Q: What are the two sequences?

A: The target is a probable Brix domain-containing ribosomal biogenesis protein from a Candidatus Bathyarchaeota archaeon: MILLTTSHRPTRRIRSLCNDLARSIPGLKRVNRGKMSLLEIAEKTLEMGAEKFIVVDRWKGGPGRIRLFKISNGSFGEIPPRLYISGVKLRREYKMPRDIVDKTISSLFLDASETVDREVERFRLSIADFLDLPAIKSLGETLNYEACMRISGGIDSWAYISFYLLSGNVEIGPRIKISHVVWDV

The starting design is a 66-residue minibinder: MKYPYLSEEEYERYKRELAKSKSDNFLILVREKDGKTYFIYSLKKEKDENGEIVFRVRVRKRRRKD

Co-folded model of the target and the binder:
């Protein structure tokens, strides 16, 4: 389990993105930020029996950024990478039936079969590790999964994150365009 | 001093470890024997007006819902 929350006063799109992520990634638990400090979020994470949490906050250069946190050795802190978002396509923007838009994914893997450049590969593996997702290169090993996450280099962005239902091989969202990541957090 | 289910010796050890850490926060989870009650100790190191390191402690008592 990984706790997912926002900054104080999140935008409507950040709230929608967090809801879509919680439906798409097993083990993500959406919690309202309210007036909680970062320390109080860490306390709540421990209370829920988890040791990792995510904060999706606002930044001047785009629709948001994603910060990753871990509680270990009795302390908590941000861990790399920090993701800076340049664009988002929400599930409801894919013109899908309501039952698909509201679908909660119960089994997810990271599709590692696509060759990507070294920096995107480092990012992809770091995300899979943080989210406790198996990174699978061989399509024959996906029999018990209903969906996959893909992380690819983009034409108009540094990378993007996307989600696909394996039945029908259809993209359902969200799609997140990443302008850059920061490793020195 | 009142440290439910955390000995003074353990508490002083955590303070020493936090003083050496680059982090300014420690979270310590202590569970009661019943498996349902637990305490979260939040230790924060700060500098006072004289530049001396001091420790602020918060203790939260929680009960696990079944």
């Amino acid at each position: 389990m990984i706790l997912l929350t926002t900054s104080h006063r999140p935008t409507r799109r950040i709230r929608s993105l967090c809801n879509d992520l919680a439906r798409s990634i097993p083990g993500l638990k959406r919690v309202n930020r309210g007036k909680m400090s970062l320390l109080e979020i860490a306390e709540k994470t421990l209370e829920m029996g988890a040791e990792k949490f995510i904060v999706v906050d606002r930044w001047k250069g785009g629709p948001g950024r994603i910060r990753l946190f871990k509680i270990s050795n009795g302390s908590f802190g941000e861990i790399p990478p920090r993701l800076y978002i340049s664009g988002v396509k929400l599930r409801r923007e894919y013109k899908m039936p309501r039952d698909i838009v509201d679908k909660t994914i119960s089994s997810l893997f990271l599709d590692a079969s696509e060759t990507v450049d070294r920096e995107v590969e480092r990012f992809r593996l770091s995300i899979a590790d943080f989210l406790d997702l198996p990174a699978i290169k061989s399509l024959g090993e996906t029999l018990n999964y209903e969906a996959c996450m893909r992380i690819s280099g983009g034409i108009d962005s540094w990378a993007y994150i996307s989600f696909y239902l394996l039945s029908g091989n259809v993209e359902i969202g969200p799609r997140i365009k990443i302008s850059h990541v920061v490793w020195d957090v | 001093m009142k440290y439910p289910y955390l000995s003074e010796e353990e508490y002083e050890r955590y303070k020493r470890e936090l003083a050496k850490s680059k982090s300014d926060n420690f979270l310590i989870l202590v569970r009661e024997k019943d498996g349902k009650t637990y305490f979260i100790y939040s230790l924060k190191k700060e500098k006072d007006e004289n530049g001396e390191i001091v420790f602020r402690v918060r203790v939260r008592k929680r009960r696990r819902k079944d």

Q: Where do they meet?

A: The target offers a helix carrying hydrophobic L39, A42 and L46 and acidic E40, E43 and E47, alongside a loop and strand running from N73 to F76. The binder faces this site with three strands. Every structure and binding effect here is a computed prediction, not a measurement. Replacements are always in the binder, and each mutant is compared with the template, the best design so far.

Q: The first mutant is Y38Q/I40L/S42T, on the second strand. Y38 hydrogen-bonds to the backbone of target E47, I40 rests against E43 and E47, and S42 touches L39 and hydrogen-bonds to E43. What happens?

A: It is expected to be a stronger binder and becomes the template. Q38 and T42 keep the hydrogen bonds, L40 covers the same glutamates, and binder R60 gains a salt bridge to E47, though a few contacts elsewhere fade. The strand may fit the helix better, but no single replacement can be credited.

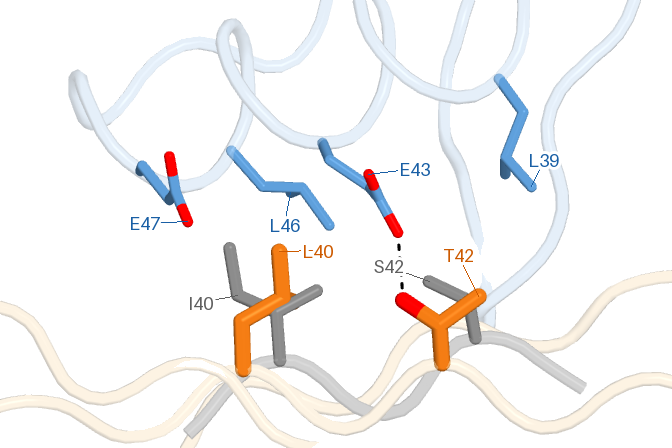
I40L/S42T near target L39, E43, L46 and E47, with old side chains gray, new ones orange and target residues blue. Throughout, dashed lines are the polar contacts of just the one model drawn; a bond that most other predictions lack is treated as absent in the text.

Q: What about N25Y/R60K? N25, on the first strand, touches target L39, while R60, on the third, pairs with E43 and E47.

A: The modelled interaction gets weaker. Y25 adds contact with target F76, but K60 reaches only E43. Lysine may span the glutamates less well than arginine's broad charged tip, though the edits are not separated.

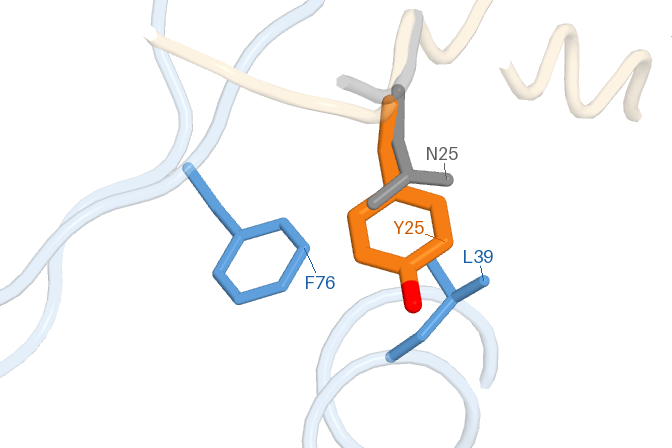
N25Y near target L39 and F76.

Q: And L29M/Q38H/R62H? L29 grazes target L46, Q38 bonds to the E47 backbone, and R62 forms a salt bridge with E47.

A: This ranks lower, and its placement is too uncertain to read contacts. Histidine is shorter than arginine and mostly uncharged, so it may suit E47 poorly, but any of the replacements could be responsible.

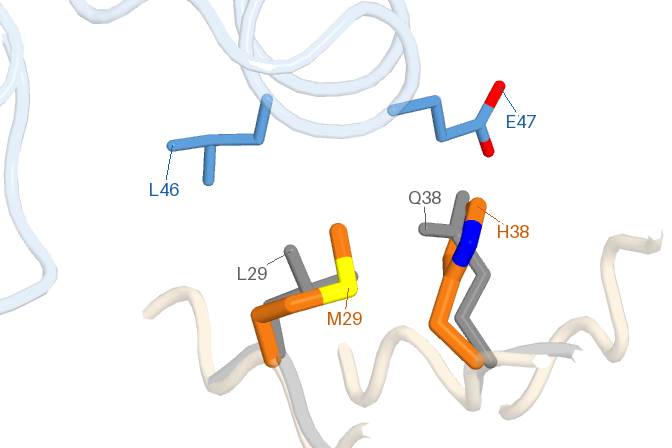
L29M/Q38H near target L46 and E47.

Q: In S23M/R31I, loop residue S23 brushes target S75, and R31 brushes L46 and G49. How does it fare?

A: The pair is predicted to diminish binding. M23 settles against S75 and F76, while I31 makes no lasting contact. Losing a positive charge near an acidic helix may outweigh the added packing.

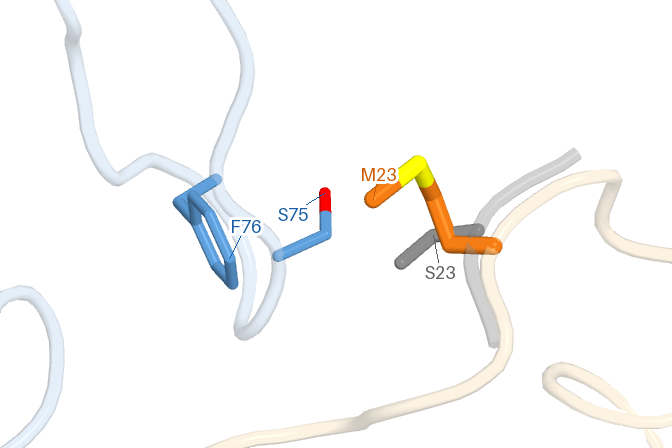
S23M near target S75 and F76.

Q: What does Y5G/N25Y do? Y5 lies in a loop off the interface, and N25 touches target L39.

A: It is computed to be favorable, and both replacements enter the template. Y25 lies across target L39, S75 and F76 and hydrogen-bonds to the F76 backbone, while G5 stays clear. Tyrosine plausibly suits this spot by combining a broad ring with a polar group. Its success here also casts suspicion on R60K in the earlier pairing.

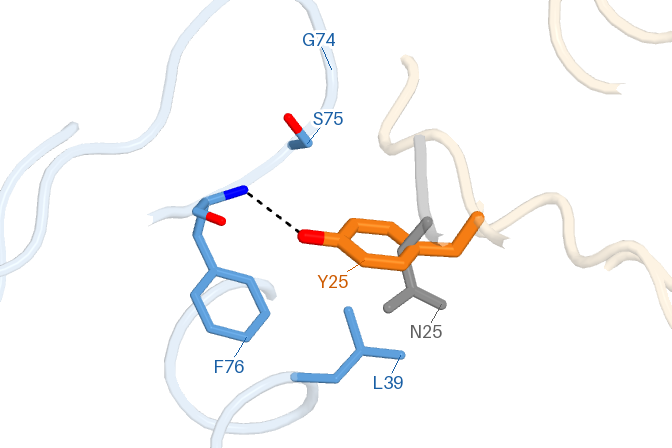
N25Y near target L39, G74, S75 and F76.

Q: Next is Q38P/T42S. Q38 hydrogen-bonds to the target's E47 backbone, and T42 to E43.

A: This is expected to be a much weaker binder, with no reliable docking. Proline cannot donate a hydrogen bond and tends to disrupt strands. It is the likelier cause, since the starting design docks with serine at 42.

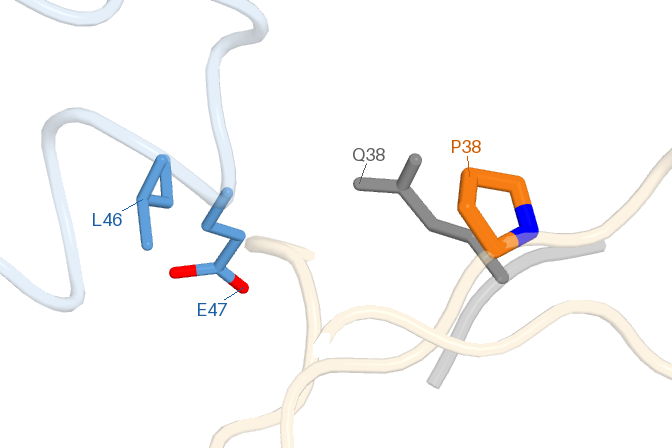
Q38P, overlaid on the template's pose, near target L46 and E47.

Q: How about L27E/L40F/R60E? L27 nestles among target L39, L46 and G74, with a backbone hydrogen bond to G74. L40 touches E43 and L46, and R60 bridges E43 and E47.

A: The modelled interaction gets far weaker, and no dependable arrangement emerges. E27 would put charge into a hydrophobic patch, E60 would face like charges, and F40 may crowd the helix.

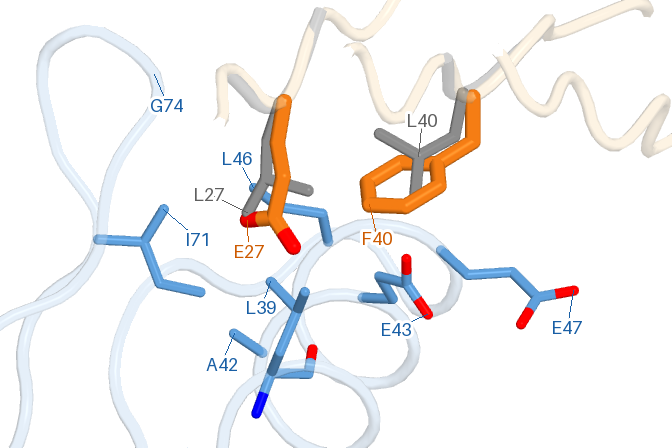
L27E/L40F, overlaid on the template's pose, near target L39, E43, L46, E47 and G74.

Q: And S23A/R60K/R62K? S23 grazes target S75, R60 pairs with E43 and E47, and R62 now only skims E47.

A: It ranks far lower. A23 and K62 make similarly faint contacts, but K60 again misses E47, and binder L27 shifts from G74 toward A42. Lysine at 60 is suspect again, although the changes seem small for such a drop.

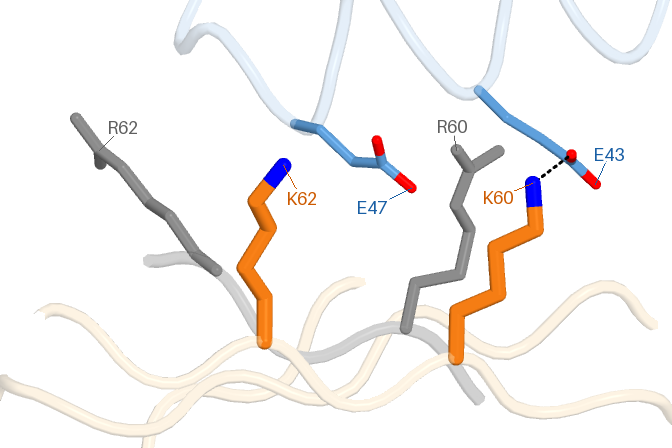
R60K/R62K near target E43 and E47.

Q: What of F26Y/R60G, where F26 brushes target G74 and R60 holds those same salt bridges?

A: Predicted binding is about unchanged, so the template stays. Y26 sits closer to G74. G60 loses the bridges and Q38 its hydrogen bond, but binder K61 and R63 form new hydrogen bonds with E47. These may compensate, so R60's bridges are not indispensable.

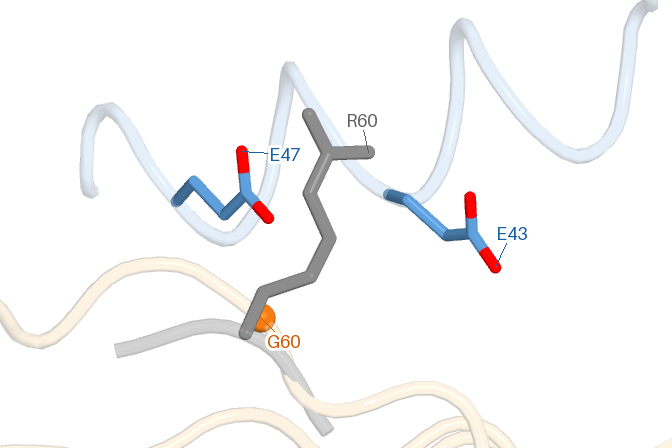
R60G near target E43 and E47.

Q: Now L27N/L40F. L27 contacts target L39, L46 and G74, and L40 contacts E43 and L46.

A: This is computed to be strongly unfavorable, leaving the binding position unresolved. Polar asparagine probably covers the target's leucines poorly. F40 accompanies both polar replacements at 27, however, so its bulk could also be responsible.

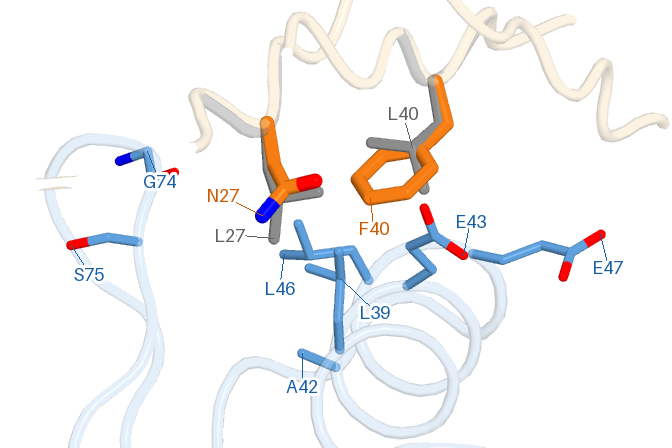
L27N/L40F, overlaid on the template's pose, near target L39, E43, L46, E47 and G74.

Q: E17K/L18A changes the binder's helix, where neither residue holds on to the target. What follows?

A: It is predicted to boost binding and is carried forward. Neither new residue engages the target, so contacts do not explain the gain. A more positive charge or an effect on the binder's fold might contribute.

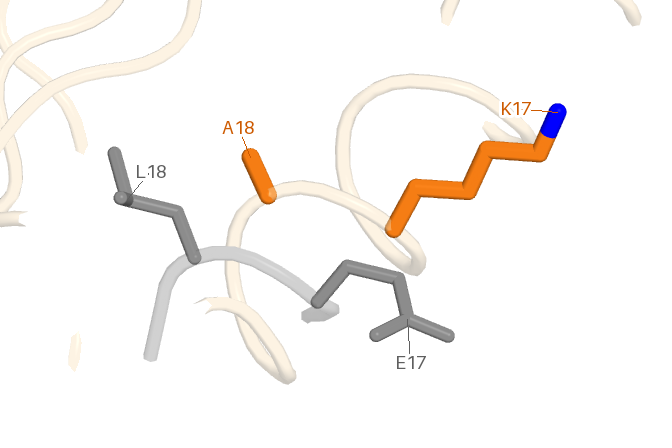
E17K/L18A, with no target residue close enough to show.

Q: And Q38E/R60K? Q38 touches target E47 and bonds to its backbone, while R60 pairs with E43 and E47.

A: The mutant ranks much lower and cannot be placed with confidence. E38 would bring negative charge beside E47 and cannot donate glutamine's side-chain hydrogen bond. K60 may add to the cost.

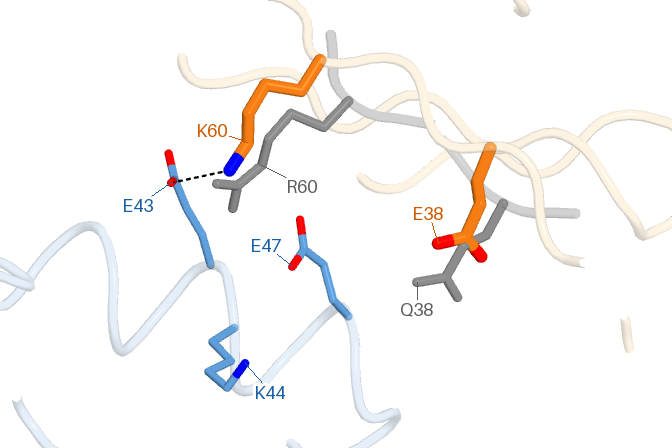
Q38E/R60K near target E43, K44 and E47.

Q: What about L29A/R31K/L40R? L29 and R31 lightly touch target L46, R31 also G49, and L40 lies against E43 and E47.

A: A far weaker binder is expected, with no trustworthy docking. Arginine might seem suited to the glutamates, but position 40 also borders L46 and may need a nonpolar side chain. A29 removes hydrophobic surface too, so the cause is unsettled.

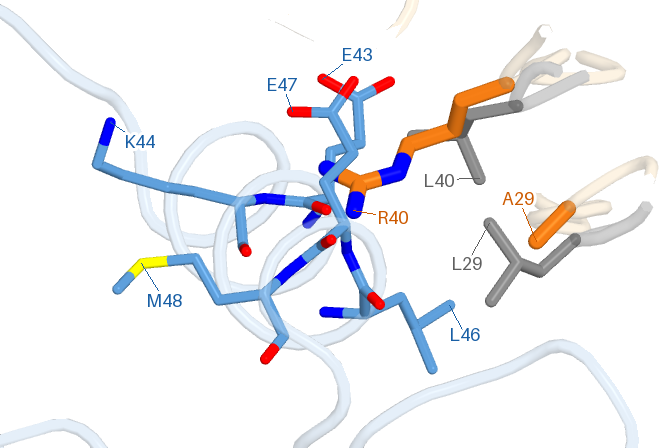
L29A/L40R, overlaid on the template's pose, near target E43, L46 and E47.

Q: L27A/L29V shortens both leucines. L27 meets target L39, L46 and G74, and L29 just reaches L46. The result?

A: It is predicted to diminish binding sharply, and the complex is poorly defined. Both replacements are nonpolar, which suggests that this patch needs side chains large enough to cover it.

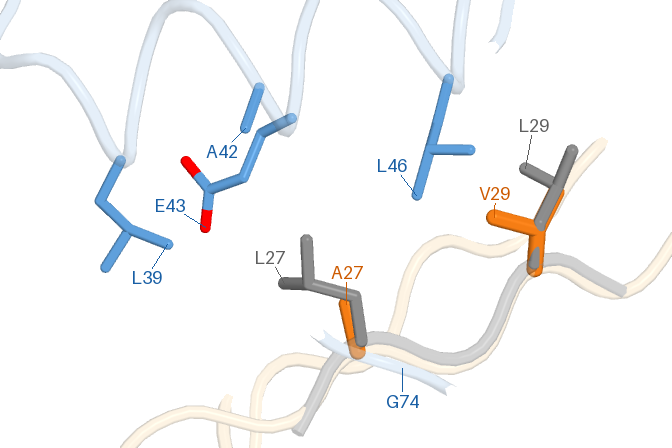
L27A/L29V, overlaid on the template's pose, near target L39, A42, L46 and G74.

Q: And E32P/R62K? Loop residue E32 has no regular target partner, and R62 forms a salt bridge with E47.

A: It ranks about level, and the template is kept. P32 stays off the target, and K62 only grazes E47. That bridge appears dispensable, unless P32 offsets its loss.

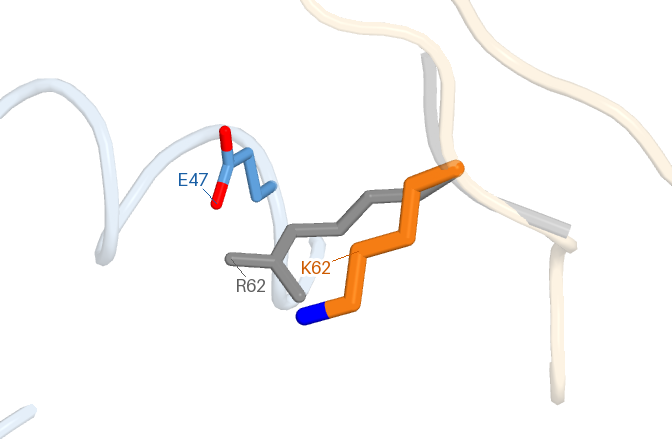
R62K near target E47.

Q: What happens with L29M/V54S? L29 skims target L46, and V54, on the third strand, is away from the interface.

A: The modelled interaction gets stronger, making this the template. M29 lies against L46 and E47, binder R31 gains a hydrogen bond to the L46 backbone, and S54 stays clear. Methionine's reach probably helps, though it is not isolated. The earlier loss with M29 may therefore stem from the histidines.

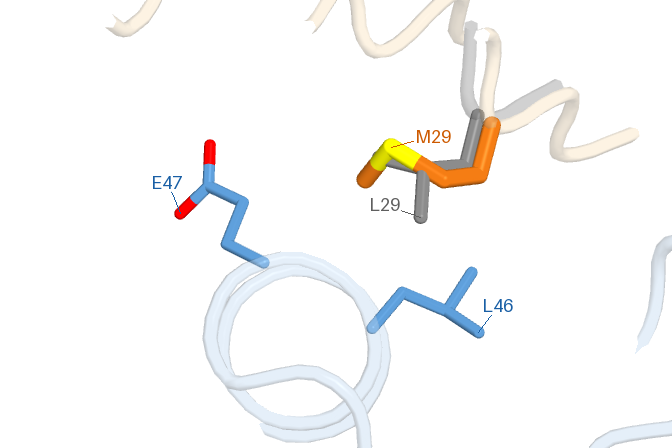
L29M near target L46 and E47.

Q: How does L40M/R58E fare? L40 rests on target E43 and E47, and R58 forms a salt bridge with E43.

A: It is computed to be highly unfavorable. M40 still touches the helix, at E43 and L46, but E58 loses contact. Charge reversal beside E43 is the likelier cause, though M40 may contribute.

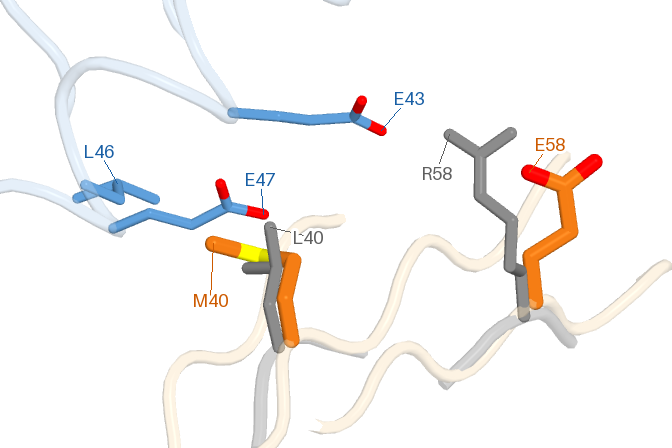
L40M/R58E near target E43, L46 and E47.

Q: Which design is best overall?

A: The one carrying Y5G/E17K/L18A/N25Y/L29M/Y38Q/I40L/S42T/V54S, which ranks far higher than the start and has a confidently predicted interface: MKYPGLSEEEYERYKRKAAKSKSDYFLIMVREKDGKTQFLYTLKKEKDENGEISFRVRVRKRRRKD

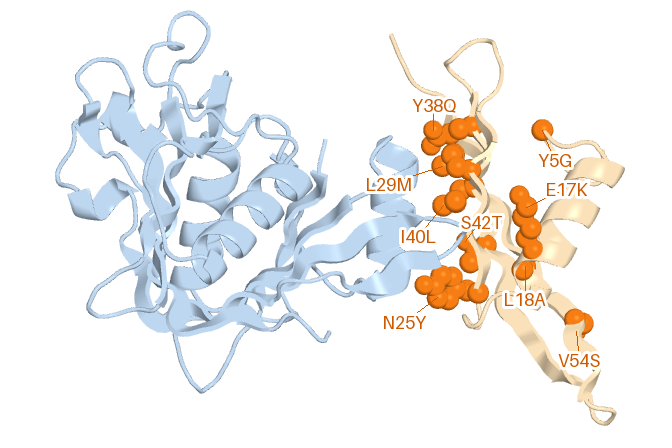
The final complex, with the target pale blue, the binder pale orange and side chains that differ from the start as orange spheres.

Q: What does this target want from a binder?

A: The predictions favor a first strand that covers the hydrophobic patch: Y25 against target L39 and F76, L27 between L39 and L46 with its backbone bonded to G74, and M29 reaching L46, supported by R31. On the second strand, they favor L40 against the helix, flanked by the neutral hydrogen-bond donors Q38 and T42. On the third, R58 and R60 suit target E43 and E47, although glycine at 60 and lysine at 62 are tolerated in the pairings tried.

Judging from combined edits, they disfavor small or polar residues at 27, shorter ones at 29, proline at 38, aromatic or charged residues at 40, lysine at 60, and negative charge facing the target's glutamates.